# A minibinder for Neorickettsia pyridoxamine 5'-phosphate oxidase

A lysine on one of the target's helices offers a positive charge to anything that binds beside it. It belongs to a site on pyridoxamine 5'-phosphate oxidase from Neorickettsia that mixes basic side chains with hydrophobic strand residues and neighbouring loops. Here a 65-residue minibinder is mutated against that site, and each mutant is compared with the running best. All structures and binding outcomes below are computational predictions, not experimental measurements.

Target sequence: MHSNPVTQFILWQNSINVPDKTAAILSTCTKAGIPSARTVLIKDVNDDGFTFYTNVNSNKGKNLRENPKAAMVFYWDSKQVTVRGDVYLAEKEKADAYFNLRPRRSKAITALSKQSQELKDEDLFLKEIQELEDSTNEIERPEHWEGFRLKPDSMEFFIADKYRLNKRFLYTLQPDETWKISRLYP

Starting binder sequence: GRLPFSEFMKEFREFSGINPQPPVVFLLQQYYYGIIDDDDLDALIELLEKRGDIYDKVKELVEKR

Backbone model:
């Protein structure tokens, strides 16, 4: 196991052959402790943390603005990585770059989405998406689509083993900014 | 619904050749049940539009539910 858990994450991610390795389940909660979870796509991983983009007025966006704490889990066949930490707003300059890499239909959905509102007319929404997608108009990143960065204070690496004990390695950030590695019971 | 979720997933795997991991299965399930929000739909489309025919097939299957 590498001494830096972010480096260890990247080594594992580069070594696996799964079709959806950037997807993670993200959990958030209100200050009152009402939890919720959903899938996000992680766009960047470095020593500053794990970055994803979302509608800031979605449930997850509202949770993070009220209570900037999160956990996420990656499931890669027999391997799992759990990340916990504090959440920060990501840099806006990178948001445009990541938005522009998205498929045109995805950009259209994001641009036309009405934040946290009930979708009452799916057929109309789908029609508007199709019209924008079919146009030659440039689709700009809407201001409600912003990045969040989870800066890890804890990371657990899990390896399933059908015939032996499961392996669990917990990285805990220390006050001196170093990582303590503990092997946990299965 | 005429097409239960288990058959939806079977047809998805057969058509796409993809055996998705749990986070993507969760997205597909949310879409099938009509409880996916715009952000999660957006994530699903981004994952699937590497092959646009897969997205069209998923829409067709949901119409059969």
């Amino acid at each position: 196991m590498h001494s830096n858990p972010v480096t260890q994450f990247i080594l594992w991610q580069n070594s696996i052959n799964v079709p959806d390795k950037t997807a993670a389940i993200l959990s958030t909660c209100t200050k009152a402790g009402i939890p919720s979870a959903r899938t996000v796509l992680i766009k960047d991983v470095n020593d500053d943390g794990f970055t994803f983009y979302t509608n800031v007025n979605s449930n997850k966006g509202k949770n993070l603005r009220e209570n900037p704490k999160a956990a996420m889990v990656f499931y890669w066949d027999s391997k799992q990585v759990t990340v916990r930490g504090d959440v920060y707003l990501a840099e806006k300059e990178k948001a445009d770059a990541y938005f522009n890499l998205r498929p045109r239909r995805s950009k259209a959905i994001t641009a036309l989405s009405k934040q946290s509102q009930e979708l009452k007319d799916e057929d109309l929404f789908l029609k508007e998406i199709q019209e924008l997608e079919d146009s030659t108009n440039e689709i700009e990143r809407p201001e409600h689509w912003e990045g969040f960065r989870l800066k890890p204070d804890s990371m657990e690496f899990f390896i399933a083993d059908k015939y032996r004990l499961n392996k669990r390695f917990l990285y805990t950030l220390q006050p001196d900014e170093t990582w303590k590695i503990s092997r946990l019971y299965p | 619904g005429r097409l239960p979720f288990s058959e939806f997933m079977k047809e998805f795997r057969e058509f796409s050749g993809i055996n998705p991991q749990p986070p993507v299965v969760f997205l597909l399930q949310q879409y099938y049940y009509g409880i996916i929000d715009d952000d999660d739909l957006d994530a699903l489309i981004e994952l699937l539009e590497k092959r646009g025919d897969i997205y069209d097939k998923v829409k067709e299957l949901v119409e059969k539910r």

That lysine is target Lys60, and in the starting model it forms a salt bridge with Asp39 on the binder's third helix. Further along this helix, Asp42 and Glu46 meet other basic target residues. The binder's second helix, including Pro23, lies against the target's strands, while Gln21 in the preceding loop reaches target Asp77.

## The second and third helices

The first mutant combines L27F, D42E and E49D. On this prediction, the mutations would make binding far weaker. In the starting design, binder Leu27 rests on target Thr39, Asp42 pairs with target Arg102 and hydrogen-bonds to Thr110, and Glu49 lies against target Pro103 and Arg105. Both acid swaps keep their charge but change their reach, and phenylalanine adds bulk. The mutant has no reliable placement on the target, so its contacts cannot tell us which change matters.

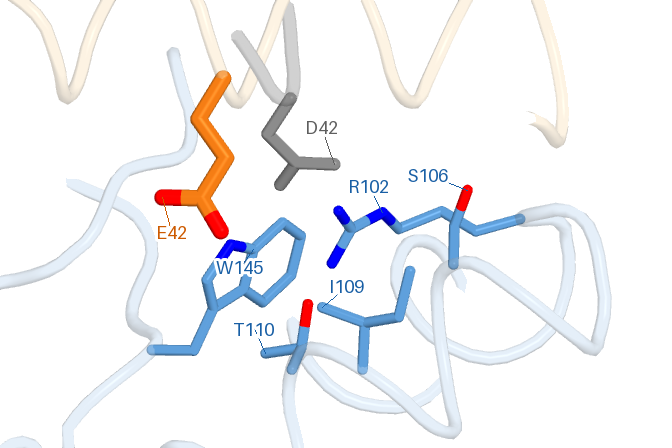
D42E near target Arg102, Thr110 and Trp145, with the old side chain gray, the new one orange and target residues blue. In every panel, a dashed line is a polar contact in that particular model; the text follows the consensus of the predictions, so the two can differ.

Carrying Q21N, F26Q and D42Q, the modelled complex appears far less stable than the running best. Binder Gln21 normally hydrogen-bonds to both the side chain and backbone of target Asp77, which a shorter asparagine may struggle to reach. Phe26 gives up the ring that lies on target Ile25 and Arg38, and position 42 loses the charge that pairs with Arg102. Any of these could contribute, and no dependable binding arrangement emerges.

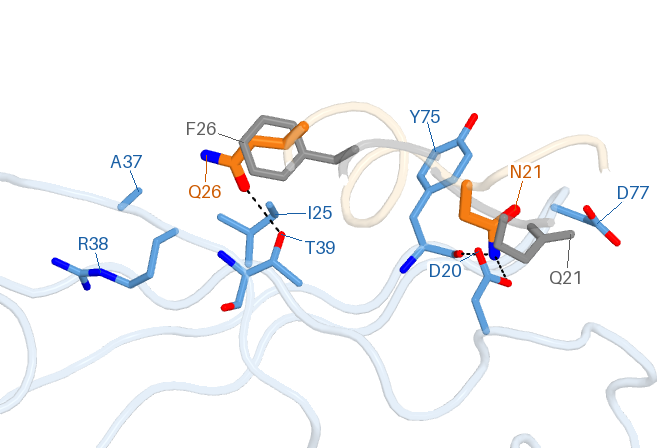
Q21N and F26Q, with target Asp20, Ile25, Arg38, Tyr75 and Asp77.

Should the binder carry I18S, I45K and K59R, its affinity for the target is expected to fall sharply. Binder Ile18 covers target Pro19, and Ile45 sits against target Arg105 and Ile109. Both hydrophobic side chains become polar, and the new lysine could be repelled by Arg105. K59R preserves a positive charge already close to that arginine. The model cannot place this mutant with confidence, so these explanations remain inferences.

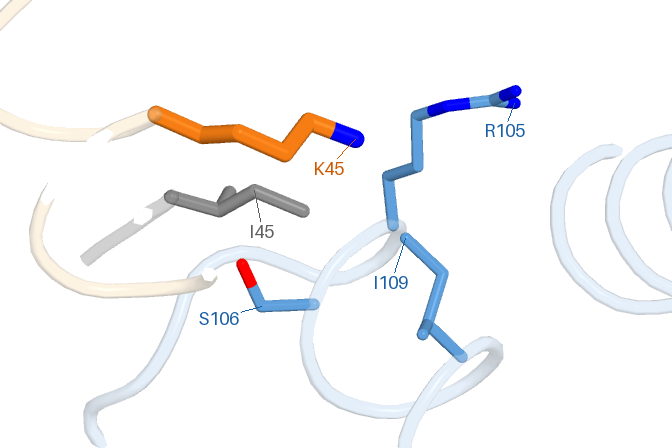
I45K beside target Arg105, Ser106 and Ile109.

The predicted affinity of the P23Y, D38E and D39P mutant, set against the running best, comes out far behind. Binder Pro23 nestles against target Ala23 and Ile25, where tyrosine would need much more room. Asp38 hydrogen-bonds to target Ser113, and glutamate changes its reach. Proline at 39 removes the charge that pairs with target Lys60 and may also disturb the helix. No convincing complex forms to separate these effects.

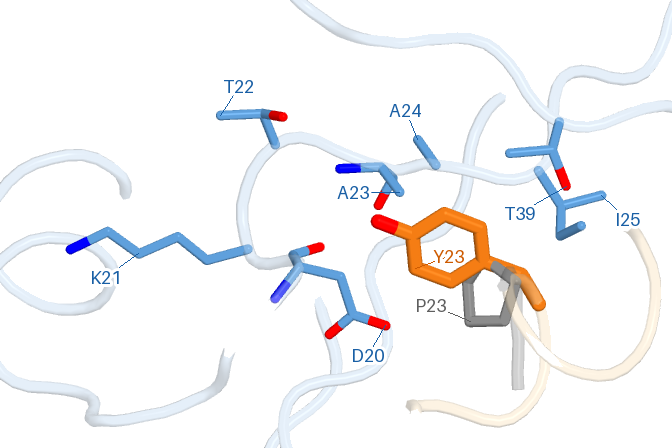
P23Y near target Ala23, Ile25 and Thr39, with the mutant laid onto the earlier design's pose.

Together, P23I, E46R and Y55W seem to diminish predicted affinity greatly. Binder Glu46 forms salt bridges with target Lys43 and Arg102, so arginine would bring a positive charge between positive neighbours. Isoleucine replaces the compact ring of Pro23, and tryptophan enlarges the side chain lying on target Arg105. The charge reversal is a plausible culprit, but it is not isolated and the mutant's position is uncertain.

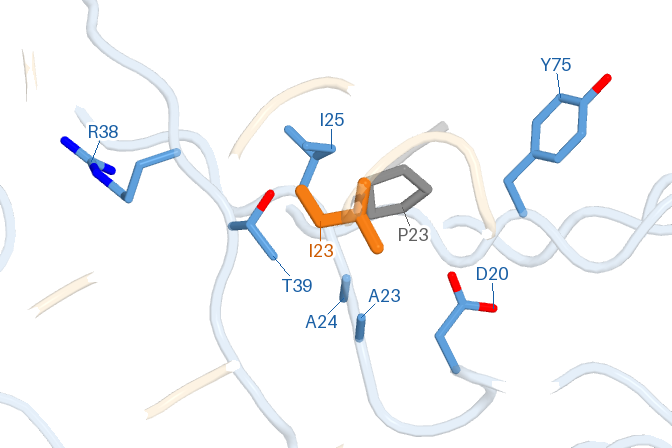
P23I near target Ala23, Ile25 and Tyr75, with the mutant laid onto the earlier design's pose.

On this prediction, L28F alone would make binding far weaker. Binder Leu28, in the second helix, has no steady contact with the target, yet the mutant loses any well-defined placement. An effect on the binder's own packing is possible, but the contacts do not explain the result.

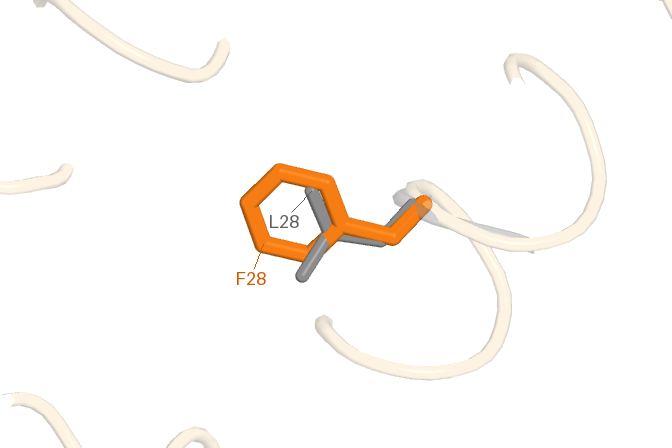
L28F, laid onto the earlier design's pose, with no target residue close enough to be drawn.

Carrying Q21E, P23D and E46M, the predicted complex appears much less stable than the running best. Binder positions 21 and 23 become acidic, the first next to target Asp20 and Asp77 and the second against hydrophobic Ala23 and Ile25. Methionine at 46 could still lie on target Leu41 but cannot form salt bridges. Each change looks chemically awkward, though without a trustworthy model of the complex none can be singled out.

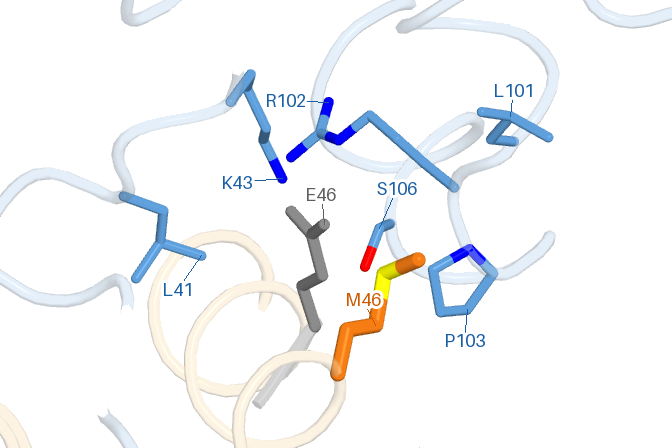
E46M near target Leu41, Lys43 and Arg102, with the mutant laid onto the earlier design's pose.

Should the binder carry D40Y, its computed affinity will fall steeply. Binder Asp40 lies against target Arg38, and the tyrosine mutant finds no reliable position. Because this mutation comes alone, the loss belongs to it. The ring may be too large here, or a negative charge may be useful near target Arg38 and Lys60.

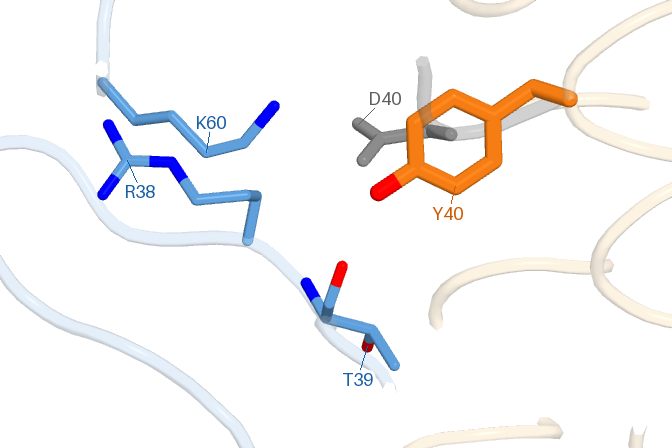
D40Y near target Arg38, Thr39 and Lys60, with the mutant laid onto the earlier design's pose.

## The edges of the interface

The predicted affinity of the R51Y mutant, set against the running best, comes out ahead. Binder Arg51, in the third helix, makes no lasting target contact, whereas tyrosine settles against target Pro19. Aromatic rings stack well on proline, so the gain probably comes from this added surface. R51Y is carried forward into the running best.

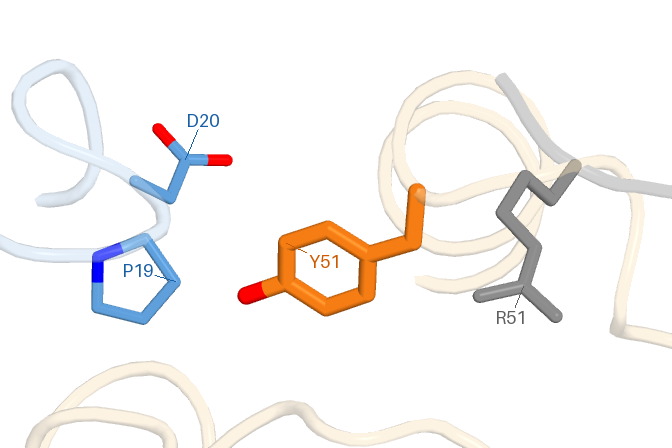
R51Y beside target Pro19 and Asp20, with the old binder laid onto the new pose.

Added to that design, L28F, I36N and L41N seem to enhance predicted affinity. None of the original binder residues holds a steady target contact, and of the replacements only Asn41 grazes the target, at Gln115. The larger changes are nearby: binder Asp38 now engages target Gln115 and Ser116, while Asp39 loses hydrogen bonds to target Thr54 and Asn55, and Asp40 leaves Arg38. This suggests that the start of the third helix settles differently. All three mutations are kept, including L28F, which was harmful alone in the starting design. A mutation's effect can depend on its company, and this result does not show that Phe28 itself helps.

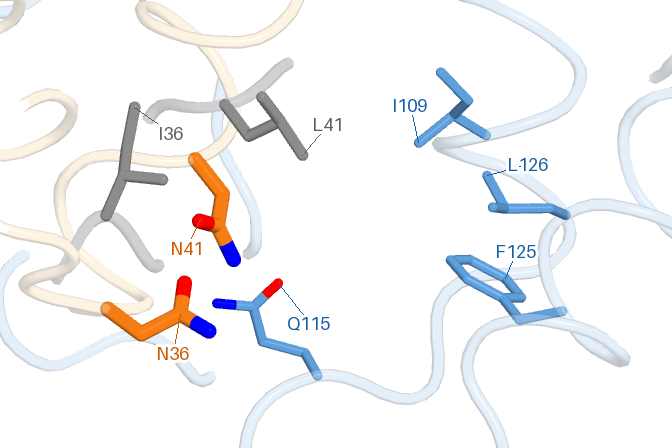
L41N and I36N, with target Ile109, Gln115, Phe125 and Leu126.

## The target's strands and their neighbours

On this prediction, P22L, P23A and E46D would make binding far weaker. In the running best, binder Pro22 and Pro23 both touch target Tyr75, and Pro23 also covers Ala23, Ala24 and Ile25. Replacing both prolines changes that surface and may loosen the start of the second helix. Aspartate at 46 keeps its charge but may fall short of target Lys43. The model offers no secure arrangement in which to check these ideas.

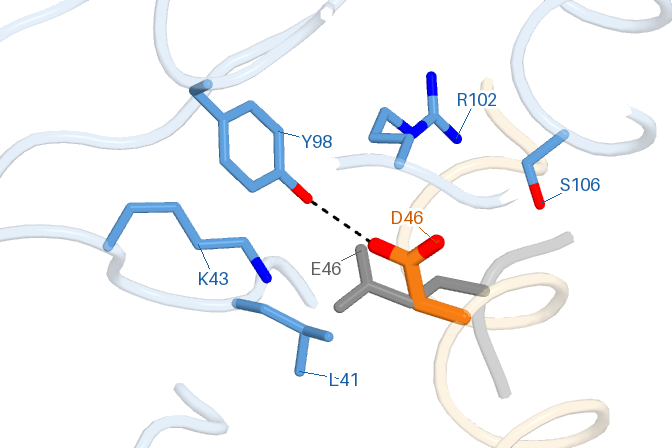
E46D near target Leu41, Lys43 and Arg102.

Carrying P23Q alone, the modelled complex appears less stable than the running best. Glutamine keeps the backbone hydrogen bond to target Thr39, still touches Ala23 and Ile25, and adds a hydrogen bond to the backbone of Ala23. However, it loses proline's contacts with target Ala24 and Tyr75, and binder Gln21 shifts from target Asp77 toward Pro19 and Asp20. Proline's compact shape probably fits the strands while holding the neighbouring loop in place.

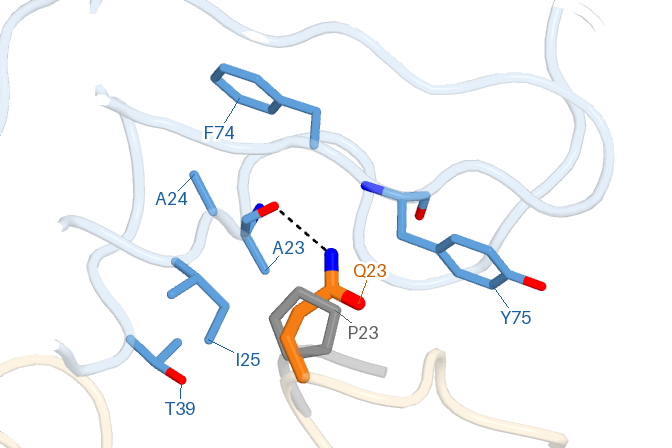
P23Q among target Ala23, Ala24, Ile25, Thr39 and Tyr75.

Should the binder carry N19D, E46P and E49A, its predicted affinity will fall. Position 19 only brushes target Pro19 before and after. Proline at 46 still contacts target Leu41 but loses the salt bridge to Lys43, and alanine at 49 gives up a hydrogen bond to target Ser106. Binder Gln21 also loses a hydrogen bond to Asp77. New contacts, including a salt bridge from binder Asp42 to target Lys60, apparently do not make up the difference.

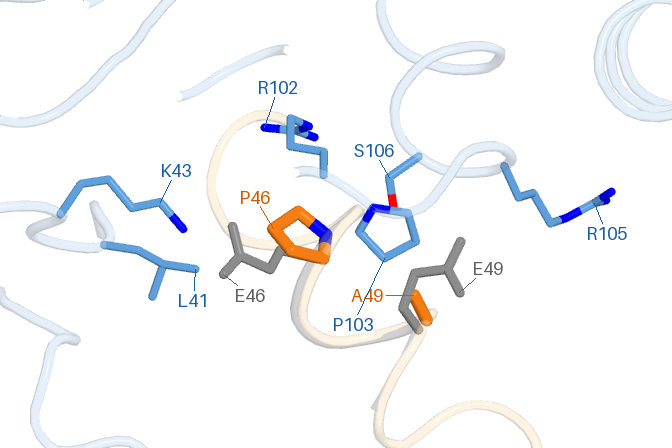
E46P and E49A, with target Leu41, Lys43, Pro103 and Ser106.

The computed affinity of the I18R, L27S and E46R mutant, set against the running best, comes out far behind. Arginine at 18 still lies on target Pro19, but serine at 27 hardly reaches target Thr39. Arg46 replaces a salt bridge with like charges close to target Lys43 and Arg102. The binder shifts, and its Asp38 loses hydrogen bonds to target Gln115 and Ser116. Repulsion would fit both mutants containing E46R, although neither isolates it.

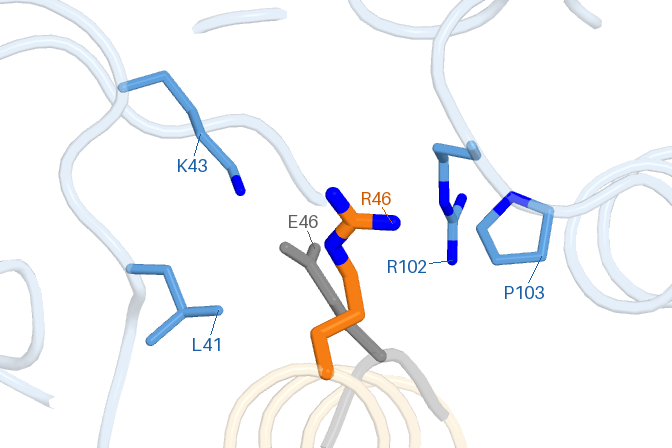
E46R near target Leu41, Lys43, Arg102 and Pro103.

D38T, E46Y and K50E seem to diminish predicted affinity severely. Binder Asp38 hydrogen-bonds to target Gln115 and Ser116, Glu46 pairs with target Lys43, and Lys50 pairs with target Asp20. The mutations remove the first two charges and reverse the third, so the loss may be shared among them. Where this mutant would sit is unclear.

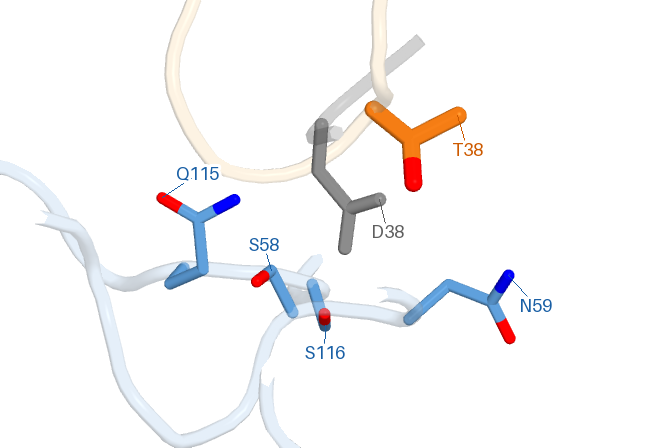
D38T near target Gln115 and Ser116, with the mutant laid onto the earlier design's pose.

On this prediction, L27Y alone would make binding much weaker. Like leucine, the tyrosine rests on target Thr39, and it even adds a hydrogen bond to that residue's backbone. Meanwhile binder Asp38 loses its hold on target Gln115. The larger ring may disturb how the binder sits, which would also fit the earlier mutant containing L27F. An extra hydrogen bond does not guarantee a better design.

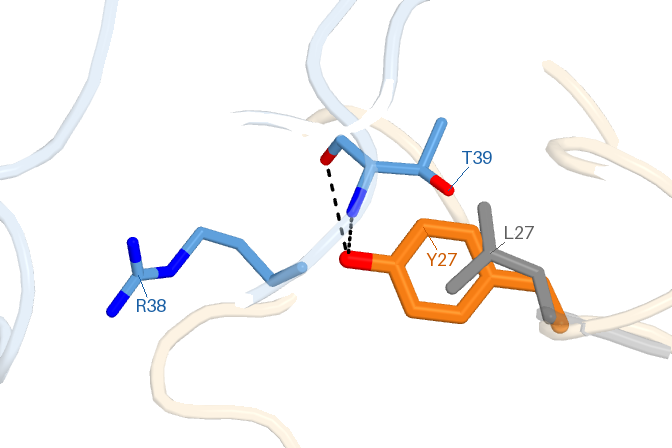
L27Y beside target Arg38 and Thr39.

## Around target Lys60 and behind the binding face

Carrying F26L, D39E and N41V, the predicted complex appears less stable than the running best. Glutamate at 39 reproduces aspartate's contacts, including salt bridges to target Arg38 and Lys60 and hydrogen bonds to the backbone of Asn59 and Lys60. Binder positions 26 and 41 touch the target only lightly in either form. Binder Ala43 leaves target Thr39 and Glu46 gains a hydrogen bond to target Tyr98, but these changes do not clearly explain the loss.

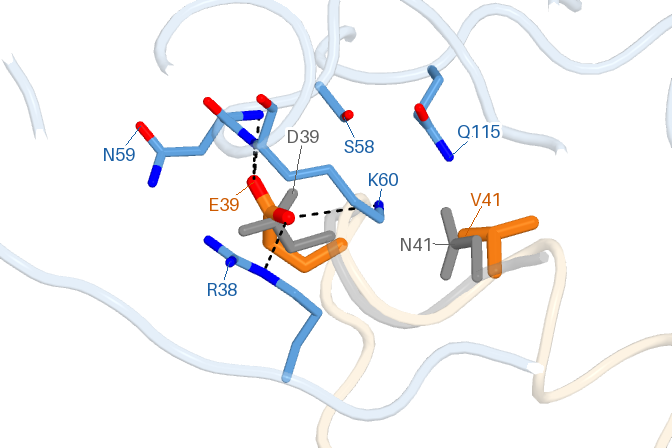
D39E and N41V, with target Arg38, Asn59, Lys60 and Gln115.

Should the binder carry F12W, V25A and I35D, its affinity is predicted to rise. These positions lie in the first helix, the second helix and a loop, and none contacts the target steadily before or after. Elsewhere, binder Asp42 gains contact with target Thr54, and Leu47 with target Leu41. The benefit is probably indirect, through the binder's own shape, and cannot be assigned to one mutation. All three are kept.

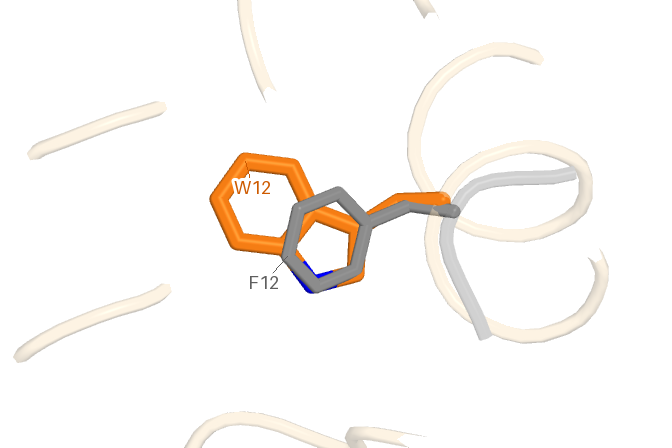
F12W, with no target residue close enough to be drawn.

## What this target wants from a binder

That last mutant is the overall best, predicted to bind far better than the start and with a confidently modelled interface. It carries F12W, V25A, L28F, I35D, I36N, L41N and R51Y.

Final binder sequence: GRLPFSEFMKEWREFSGINPQPPVAFLFQQYYYGDNDDDDNDALIELLEKYGDIYDKVKELVEKR

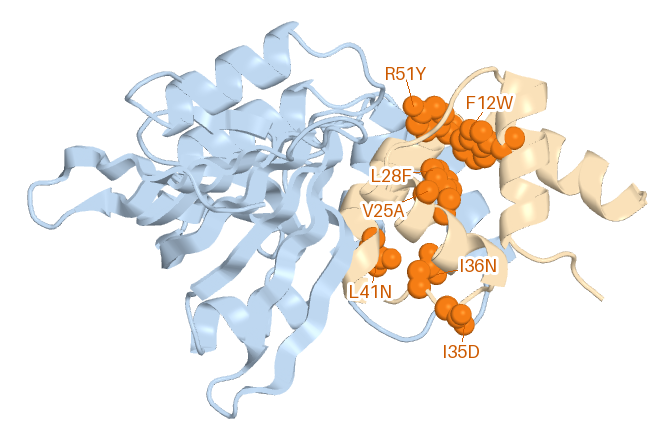
The final complex, with the target pale blue, the binder pale orange and side chains that differ from the start as orange spheres.

The predictions favor a third helix with well-placed acids. Binder Asp39 pairs with target Arg38 and Lys60, Asp42 hydrogen-bonds to Thr54 and Trp145, Glu46 pairs with Lys43, and Glu49 hydrogen-bonds to Ser106. These positions were only mutated in combinations, so their individual worth is inferred. Between them, binder Ala43, Ile45 and Leu47 supply nonpolar surface for target Thr39, Ile109 and Leu41.

On the strands, the models favor compact prolines at binder positions 22 and 23, with Gln21 reaching target Asp77. At the target loop holding Pro19 and Asp20, they favor Ile18, a positive Lys50 and an aromatic Tyr51, which in the final model lies against Asp20 and hydrogen-bonds to it.

The predictions argue against tyrosine at binder positions 27 and 40, glutamine at 23 and, less directly, positive charge at 45 or 46. They favor preserving the central contacts while varying the edges and the residues behind the binding face, where every retained mutation lies.